# Side-chain replacements in a minibinder against a pyridoxamine 5'-phosphate oxidase family protein

The target is a pyridoxamine 5'-phosphate oxidase family protein from Bacillota, and the binder is a helical miniprotein of 89 residues.

Target sequence: MLTKKFKETLEYEGSVSLTSWGSDNHPHVTGTWISYLHLTNDERILAPAAGMHYLEEDIKVNDTIYLMLGVREVEGKNGYQGIGFRVSAKAKLISSGPDYAMMKEKYPFLRAVLELTPLEVEQLL

Starting design: SSLQEILEELFEYMEKVIEELKKDPIFIRLFNEYKGTPEANEKLFRELYEQARDDIREYLSENPGDSEEKRLKYVKQMVIYVGKQLLLQ

The two are predicted to dock like this:
């Protein structure tokens, strides 16, 4: 599911938008950075979570979220200088276990680990 | 007394964190856009530390057994995180 181009994109820095909904009648958008995203061997994405209050409440009701990310350093479709992705994923907060321990070592400030299991990865550019 | 001791510890950690952030490639790149003097960059680092102050105080009070290395790592990573989140604003 995660292509070579997607993995190459994660070698560069860019902002990442996270969209969730469900706790009220409004979608909620928060952000992170590609440098905070860590791929596991089984194609999950881990990120430190601190202060993602609406997302945390939304995923209790609807655990599907959307991610948007892109960088200019990777060539996209038709020779365009830049690549972008939309990812839909199942989201879960982890507060114990080996993934949590590894991420807590890297980011001691985190309150939880946001675990993303991709459902669909669409290259937009 | 106990509050004063916490505040003195925070000052000491702030100075150590500022020196580490001055060497951090992410913050060097981030602040090159200010085209600022060393004084302006240091002022910005101190402002980021002040924004993280309450979280840092809470961490220090909840983790009295952590090594100085672990405490400095927490403070550095927290200040970096605050700075990066402000850029998303």
């Amino acid at each position: 599911m995660l292509t070579k181009k997607f993995k190459e994109t994660l070698e560069y820095e860019g902002s990442v938008s996270l969209t969730s909904w469900g706790s009220d009648n409004h979608p909620h958008v928060t952000g992170t950075w590609i440098s905070y995203l860590h791929l596991t061997n089984d194609e999950r994405i881990l990120a430190p979570a601190a202060g993602m209050h609406y997302l945390e409440e939304d995923i209790k009701v609807n655990d599907t979220i959307y991610l948007m990310l892109g960088v200019r350093e990777v060539e996209g479709k038709n020779g365009y200088q830049g690549i972008g992705f939309r990812v839909s994923a199942k989201a879960k907060l982890i507060s114990s276990g080996p993934d949590y321990a590894m991420m807590k070592e890297k980011y001691p400030f985190l309150r939880a680990v946001l675990e993303l299991t991709p459902l669909e990865v669409e290259q937009l550019l | 007394s106990s509050l004063q001791e916490i505040l003195e510890e925070l000052f000491e950690y702030m100075e150590k964190v500022i020196e580490e952030l001055k060497k951090d490639p992410i913050f060097i790149r981030l602040f090159n856009e200010y085209k600022g003097t060393p004084e302006a960059n240091e002022k910005l680092f101190r402002e980021l530390y002040e924004q993280a102050r309450d979280d840092i105080r809470e961490y220090l009070s909840e983790n009295p057994g952590d090594s100085e290395e672990k405490r400095l790592k927490y403070v550095k990573q927290m200040v970096i995180y605050v700075g990066k989140q402000l850029l998303l604003q």

However reasonable they look, all structures and binding effects here are computed rather than measured.

The starting design lays helix 4 across the target. At one end, binder Y74, Q77 and M78 gather around the target's P108–F109 loop, while binder K73 forms a salt bridge with target E105 and hydrogen bonds to its backbone. Binder Y81 nestles among target Y36, A50 and F109, hydrogen bonding to the A50 backbone.

Farther along, binder K84 pairs with target E13, lies against target W33 and Y36, and makes a hydrogen bond to target S35 and a backbone hydrogen bond to W33. Binder L87 and L88 also cover W33, with L88 extending along the target strand to G31 and T32.

Each candidate is built on and compared with the reference, the best design so far.

## 1. K73R and K84G

Together, K73R and K84G are predicted to weaken binding. Binder R73 keeps the hydrogen bond to target E105 and meets target P108, but loses the salt bridge. Glycine at 84 gives up the lysine's polar network and only grazes the target strand. The binder shifts and its L87 leaves target W33, perhaps because K84 holds this end in place. The starting design remains the reference.

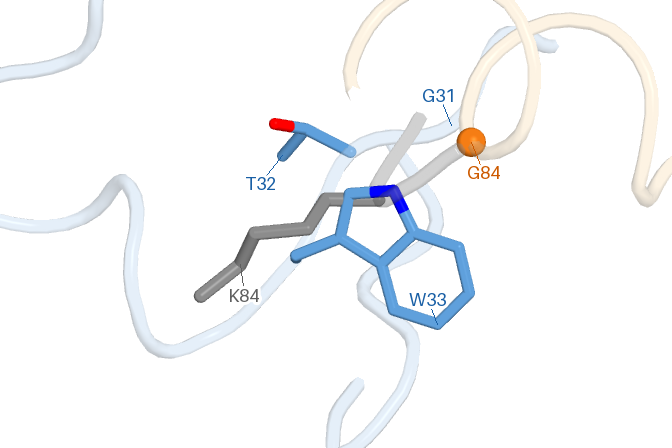
K84G near target G31, T32 and W33, with the old binder laid onto the new pose (old side chain gray, new orange, target residues blue). Here and below, any dashes link polar atoms that lie close in one sampled model; the description keeps to bonds found in a majority of the models.

## 2. G65D and M78K

With G65D and M78K, the modelled interface improves. Binder loop position 65 has no lasting target contact either way. Binder K78 rests on target F109 as the methionine did, plausibly through the hydrocarbon part of its side chain. The contacts do not explain the gain. Both replacements enter the reference.

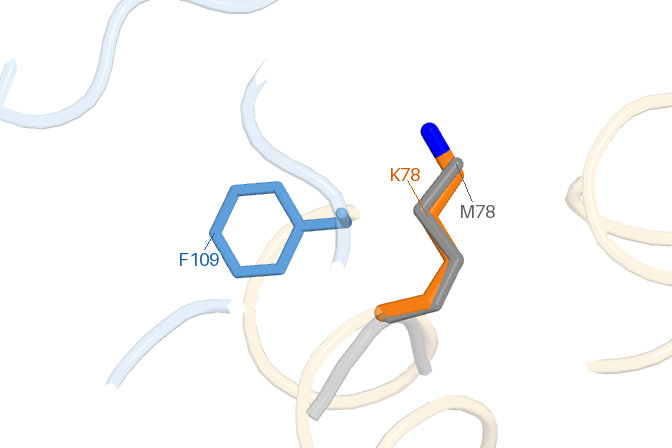
M78K beside target F109.

## 3. K78Y and K84Y

K78Y and K84Y are expected to reduce affinity sharply. The candidate cannot be placed reliably, so its contacts are unknown. Tyrosine at 84 cannot reproduce the salt bridge to target E13, and a ring at 78 may crowd target F109. The reference keeps both lysines.

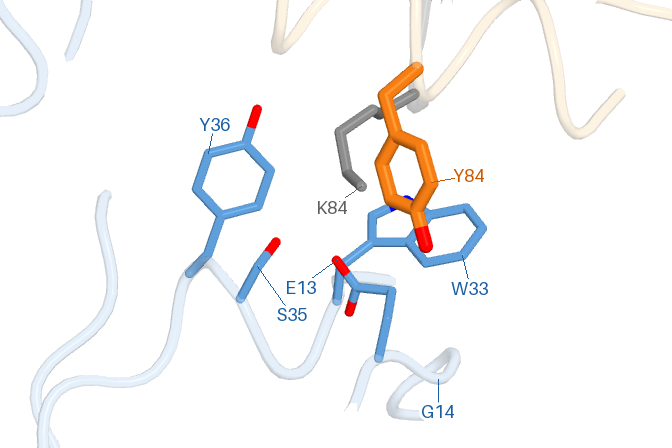
K84Y laid onto the earlier pose, near target E13, W33, S35 and Y36.

## 4. I80Q, Y81P and K84R

The combination of I80Q, Y81P and K84R is predicted to be very harmful and is dropped. No dependable binding geometry emerges. Binder I80 only brushes target Y36 in the reference, so the other replacements are likelier causes. Proline removes the ring between target Y36 and F109 and tends to break helices, while arginine keeps the charge at 84 but alters its shape.

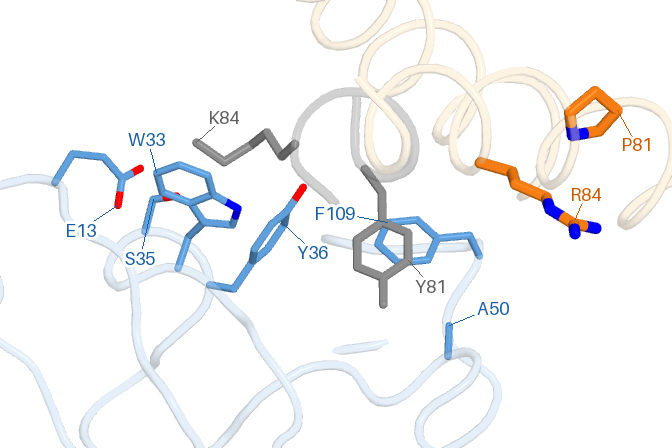
K84R and Y81P laid onto the earlier pose, with target E13, W33, Y36, A50 and F109.

## 5. I26V and Y49R

I26V and Y49R are expected to enhance affinity greatly. Unlike the isoleucine, binder V26 settles against target E13, and the unchanged binder L30 now reaches target W33. Binder position 49, in helix 3, has no steady contact before or after. The gain may come from helix 2 joining the interface, though neither replacement is tested alone. This candidate becomes the reference.

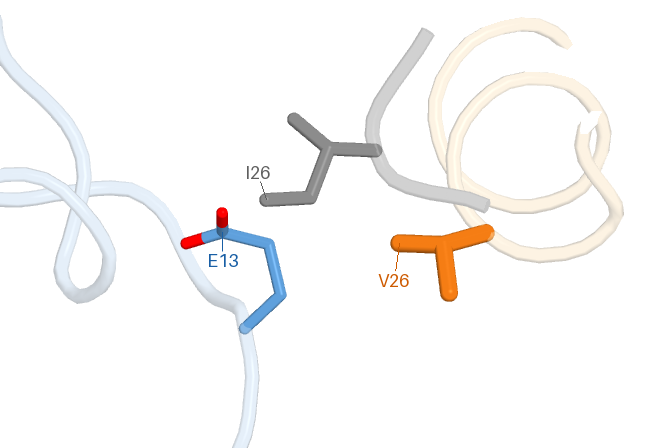
I26V beside target E13, with the old binder laid onto the new pose.

## 6. R29E, L30S and Q77L

Introducing R29E, L30S and Q77L is expected to hurt. The small serine at 30 loses target E13 and W33, and glutamate at 29 puts negative charge where arginine skirted the acidic target E13 and E73. Binder V26 also leaves E13, and binder Y81 loses its bond to target A50. Binder L77 retains target P108 and F109, which points toward helix 2 disengaging as the cause. The reference stands.

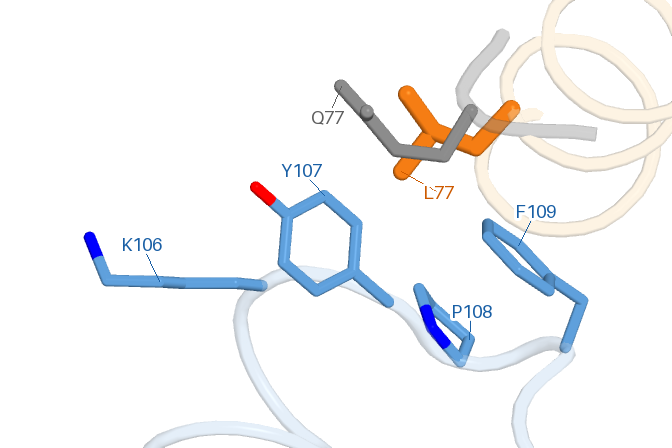
Q77L beside target K106, Y107, P108 and F109.

## 7. L30Y, K73I and K84L

With L30Y, K73I and K84L, the modelled interface deteriorates badly. Binder Y30 keeps target W33 and trades target E13 for a hydrogen bond to target S15. Binder I73 and L84 still touch the target but cannot form the lysines' salt bridges or side-chain hydrogen bonds. In the shifted pose, binder K70 pairs with target E105 and binder F27 meets W33, apparently too little compensation. Nothing is carried forward.

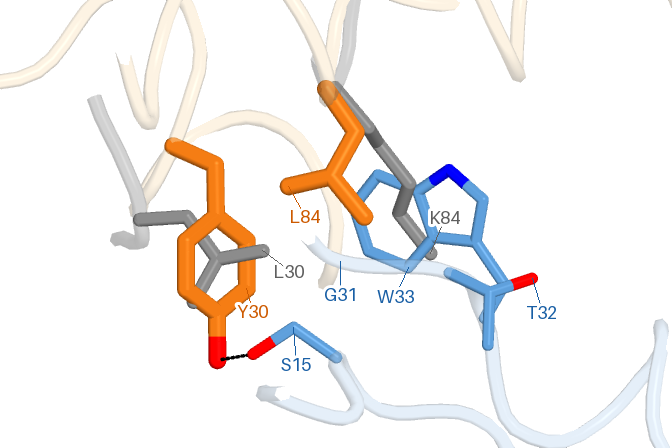
K84L and L30Y near target S15, G31, T32 and W33, with the old binder laid onto the new pose.

## 8. L30M, K73H and Q77I

L30M, K73H and Q77I are predicted to weaken binding. Binder M30 holds target W33 but loses target E13, and binder H73 keeps the hydrogen bond to target E105 without the salt bridge, as expected of a mostly neutral side chain. These losses may outweigh the contact that binder I77 adds with target Y107. The reference is unchanged.

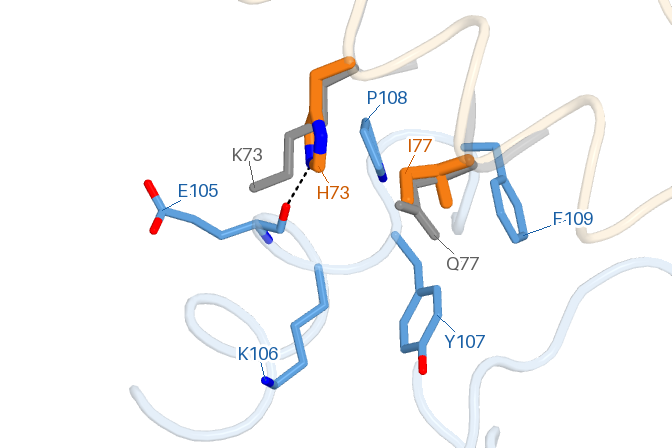
Q77I and K73H along target E105 to F109.

## 9. P38K and L72K

The pair P38K and L72K is predicted to be harmless but brings no gain. Neither binder position engages the target before or after, which probably explains the tolerance. Binder Y81 loses its hydrogen bond to target A50 at no evident cost. The replacements are not kept.

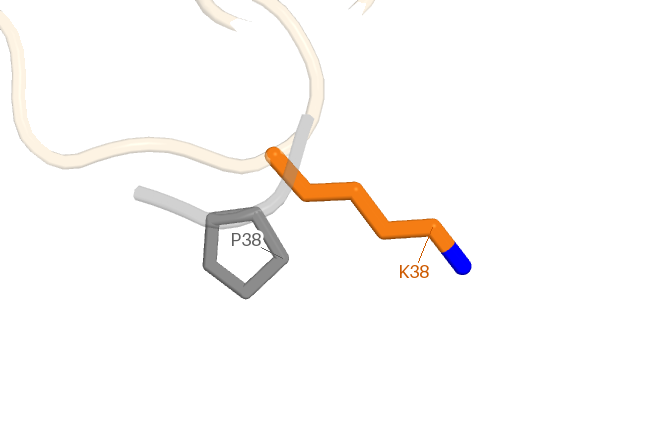
P38K, with no target residue close enough to draw.

## 10. Y81N and L88H

Y81N and L88H are expected to hurt severely and are discarded. The model finds no convincing placement. Asparagine is probably too short to fill the space among target Y36, A50 and F109, while histidine brings a polar ring to where leucine covered the target's G31–W33 strand.

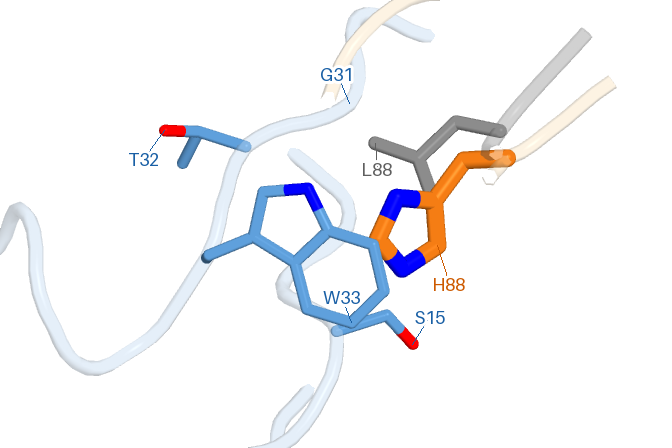
L88H laid onto the earlier pose, near target S15, G31, T32 and W33.

## 11. K84L and L88K

K84L with L88K is predicted to weaken binding greatly. Binder L84 lies along the target strand without the salt bridge to target E13, and binder K88 exchanges packing on that strand for a hydrogen bond to target S17. The pose shifts, separating binder L30 from target W33, breaking binder K73's salt bridge and bringing binder R29 near the similarly charged target R72. Where the charge sits appears to matter. The reference holds.

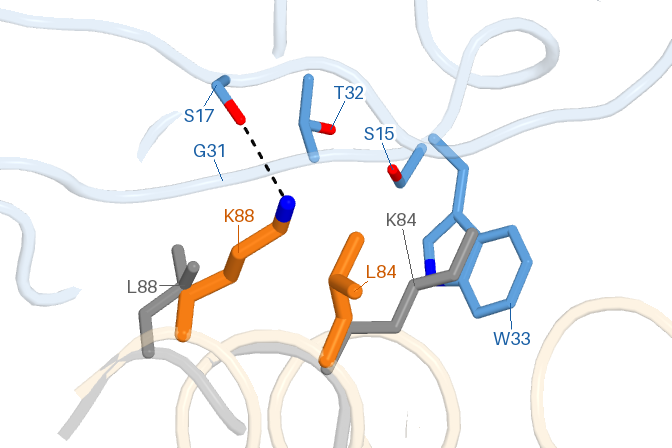
K84L and L88K near target S15, S17 and G31 to W33, with the old binder laid onto the new pose.

## 12. K73W, Y81I and K84N

After K73W, Y81I and K84N, the modelled interface deteriorates sharply. The binder docks differently: its W73 takes the target Y36, A50 and F109 site formerly held by binder Y81, while binder I81 and N84 move to target T30 and its surroundings. This suggests that the site attracts aromatic rings, but the new arrangement lacks the lysines' salt bridges. The candidate is set aside.

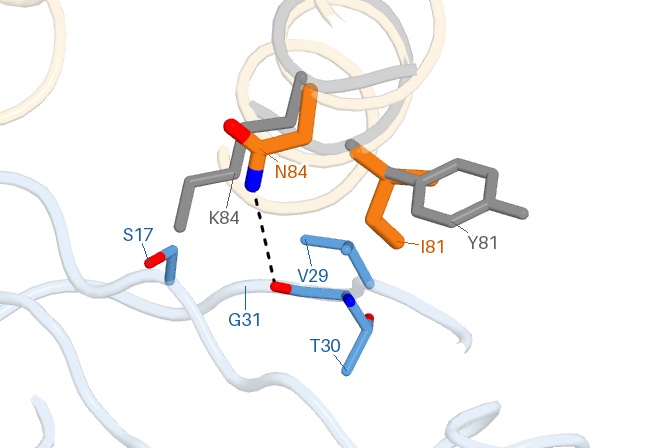
K84N and Y81I near target S17, V29, T30 and G31, with the old binder laid onto the new pose.

## 13. I28Q, L30F and F31L

Together, I28Q, L30F and F31L are predicted to strengthen binding. Binder F30 touches target E13 and W33 just as leucine did, and binder positions 28 and 31 stay without lasting contacts. A broader aromatic face may fit the tryptophan better, but its contribution is not isolated. All three replacements join the reference.

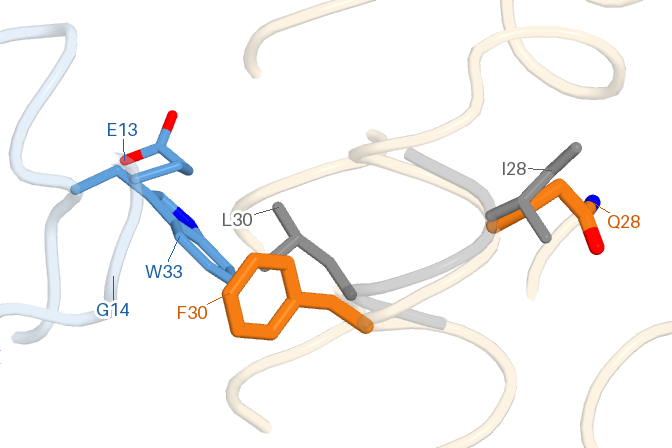
L30F and I28Q, with target E13, G14 and W33.

## 14. Y34Q, I80F and Y81F

Y34Q, I80F and Y81F are expected to reduce affinity. In the reference, binder Y34 hydrogen bonds to target S15 and leans on target W33; glutamine does neither. Binder F80, like isoleucine, only skims target Y36. Binder F81 preserves the ring packing and gains a backbone hydrogen bond to Y36, but loses the bond to target A50. That bond seems dispensable in candidate 9, so Y34Q is the likelier cause. The reference stays.

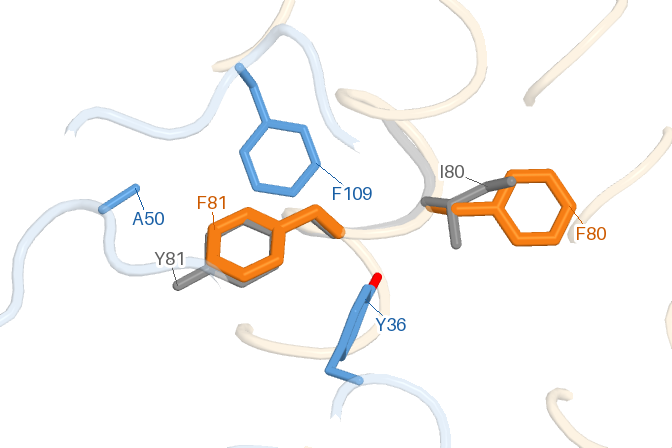
Y81F and I80F near target Y36, A50 and F109.

## 15. Q77M, Y81R and K84F

The set Q77M, Y81R and K84F is predicted to be very harmful and is not adopted. Its position on the target is uncertain. Methionine could plausibly still cover target P108 and F109, but arginine at 81 brings charge to a largely nonpolar site, and phenylalanine at 84 cannot pair with target E13.

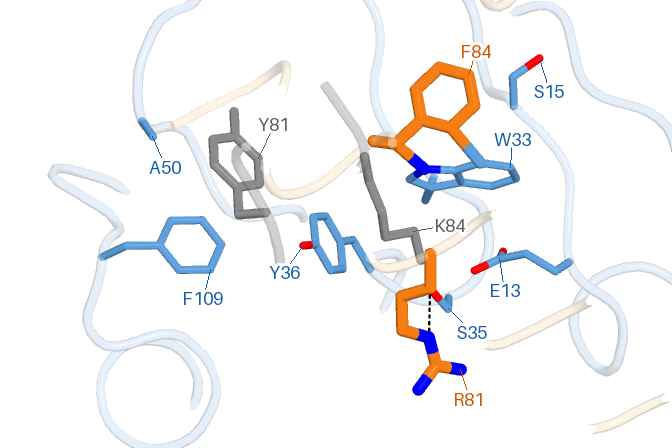
K84F and Y81R, with target E13, W33, S35, Y36, A50 and F109.

## 16. K76E and Q77S

K76E and Q77S are expected to leave affinity about the same. Binder position 76 stays off the interface. Binder S77 loses target P108 but still touches target F109 and adds a hydrogen bond to its backbone, while binder K73 loses its polar links to target E105. The gain and losses may cancel, and the reference is retained.

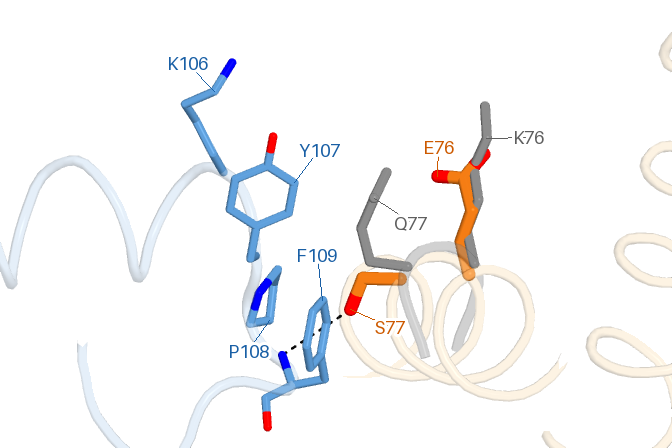
Q77S and K76E, with target K106 to F109.

## 17. Y81M, K84F and Q85E

Combining Y81M, K84F and Q85E is expected to hurt badly, so none is kept. No trustworthy complex results. The candidate lacks both the ring at 81 and the positive charge at 84. Binder Q85 hydrogen bonds to the target G31 backbone in the reference, and glutamate may fail there because its charged side chain cannot donate a hydrogen bond.

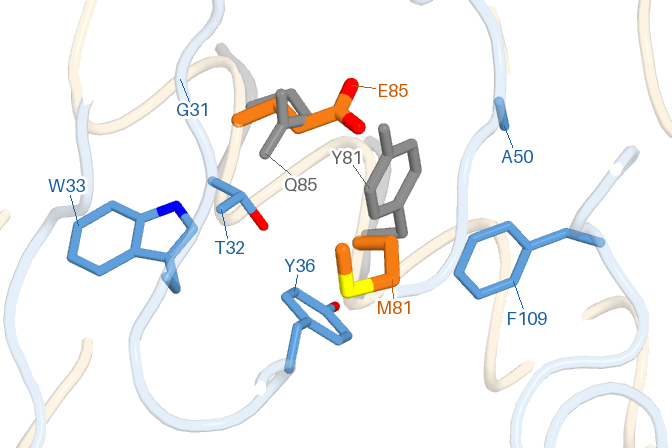
Y81M and Q85E laid onto the earlier pose, with target G31, W33, Y36, A50 and F109.

## 18. F30I and L87D

With F30I and L87D, the modelled interface deteriorates severely. Binder I30 keeps target W33 but loses target E13, and binder D87 scarcely reaches the tryptophan that leucine covered. Binder Y34 also loses W33 and target S15. The nonpolar cover around W33 seems to come apart, and neither replacement is kept.

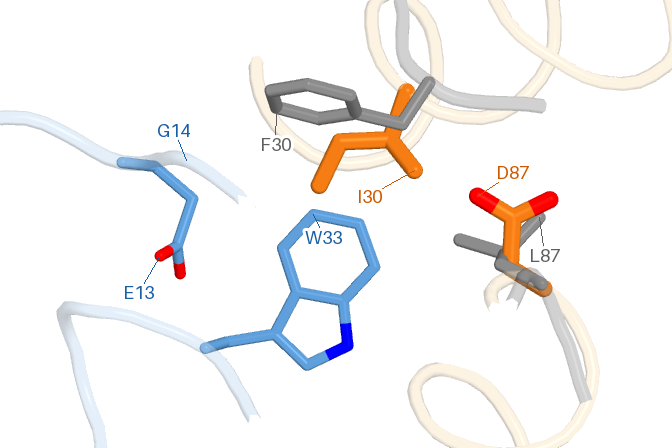
F30I and L87D near target E13, G14 and W33.

## The final design and what the target favors

Candidate 13 is the best overall and is predicted to bind far more strongly than the start, with a confidently modelled interface. It carries I26V, I28Q, L30F, F31L, Y49R, G65D and M78K.

Final sequence: SSLQEILEELFEYMEKVIEELKKDPVFQRFLNEYKGTPEANEKLFRELREQARDDIREYLSENPDDSEEKRLKYVKQKVIYVGKQLLLQ

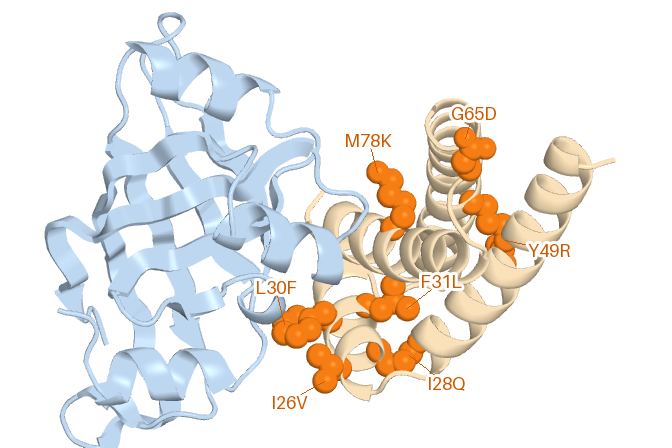
The final complex, with the target pale blue, the binder pale orange and side chains that differ from the start as orange spheres.

Because replacements always come in groups, preferences at single positions are inferences. On binder helix 4, the predictions favor an aromatic ring at 81 among target Y36, A50 and F109, and lysine at 84 to pair with target E13 while lying across target W33. Leucines at 87 and 88 cover W33, and glutamine at 85 bonds to the target G31 backbone. Binder Y74, Q77 and K78 line the target's P108–F109 loop, where serine at 77 also appears tolerated. Lysine is favored at 73, although its salt bridge to target E105 can be lost without a net penalty.

The predictions also favor support from binder helix 2: valine at 26 against target E13, arginine at 29 paired with target E73, phenylalanine at 30 spanning target E13 and W33, and tyrosine at 34 reaching target S15 and W33. They disfavor replacing binder K84, removing the ring at 81, shrinking 30 or 34 to smaller polar residues, and putting polar or charged side chains at 87 or 88.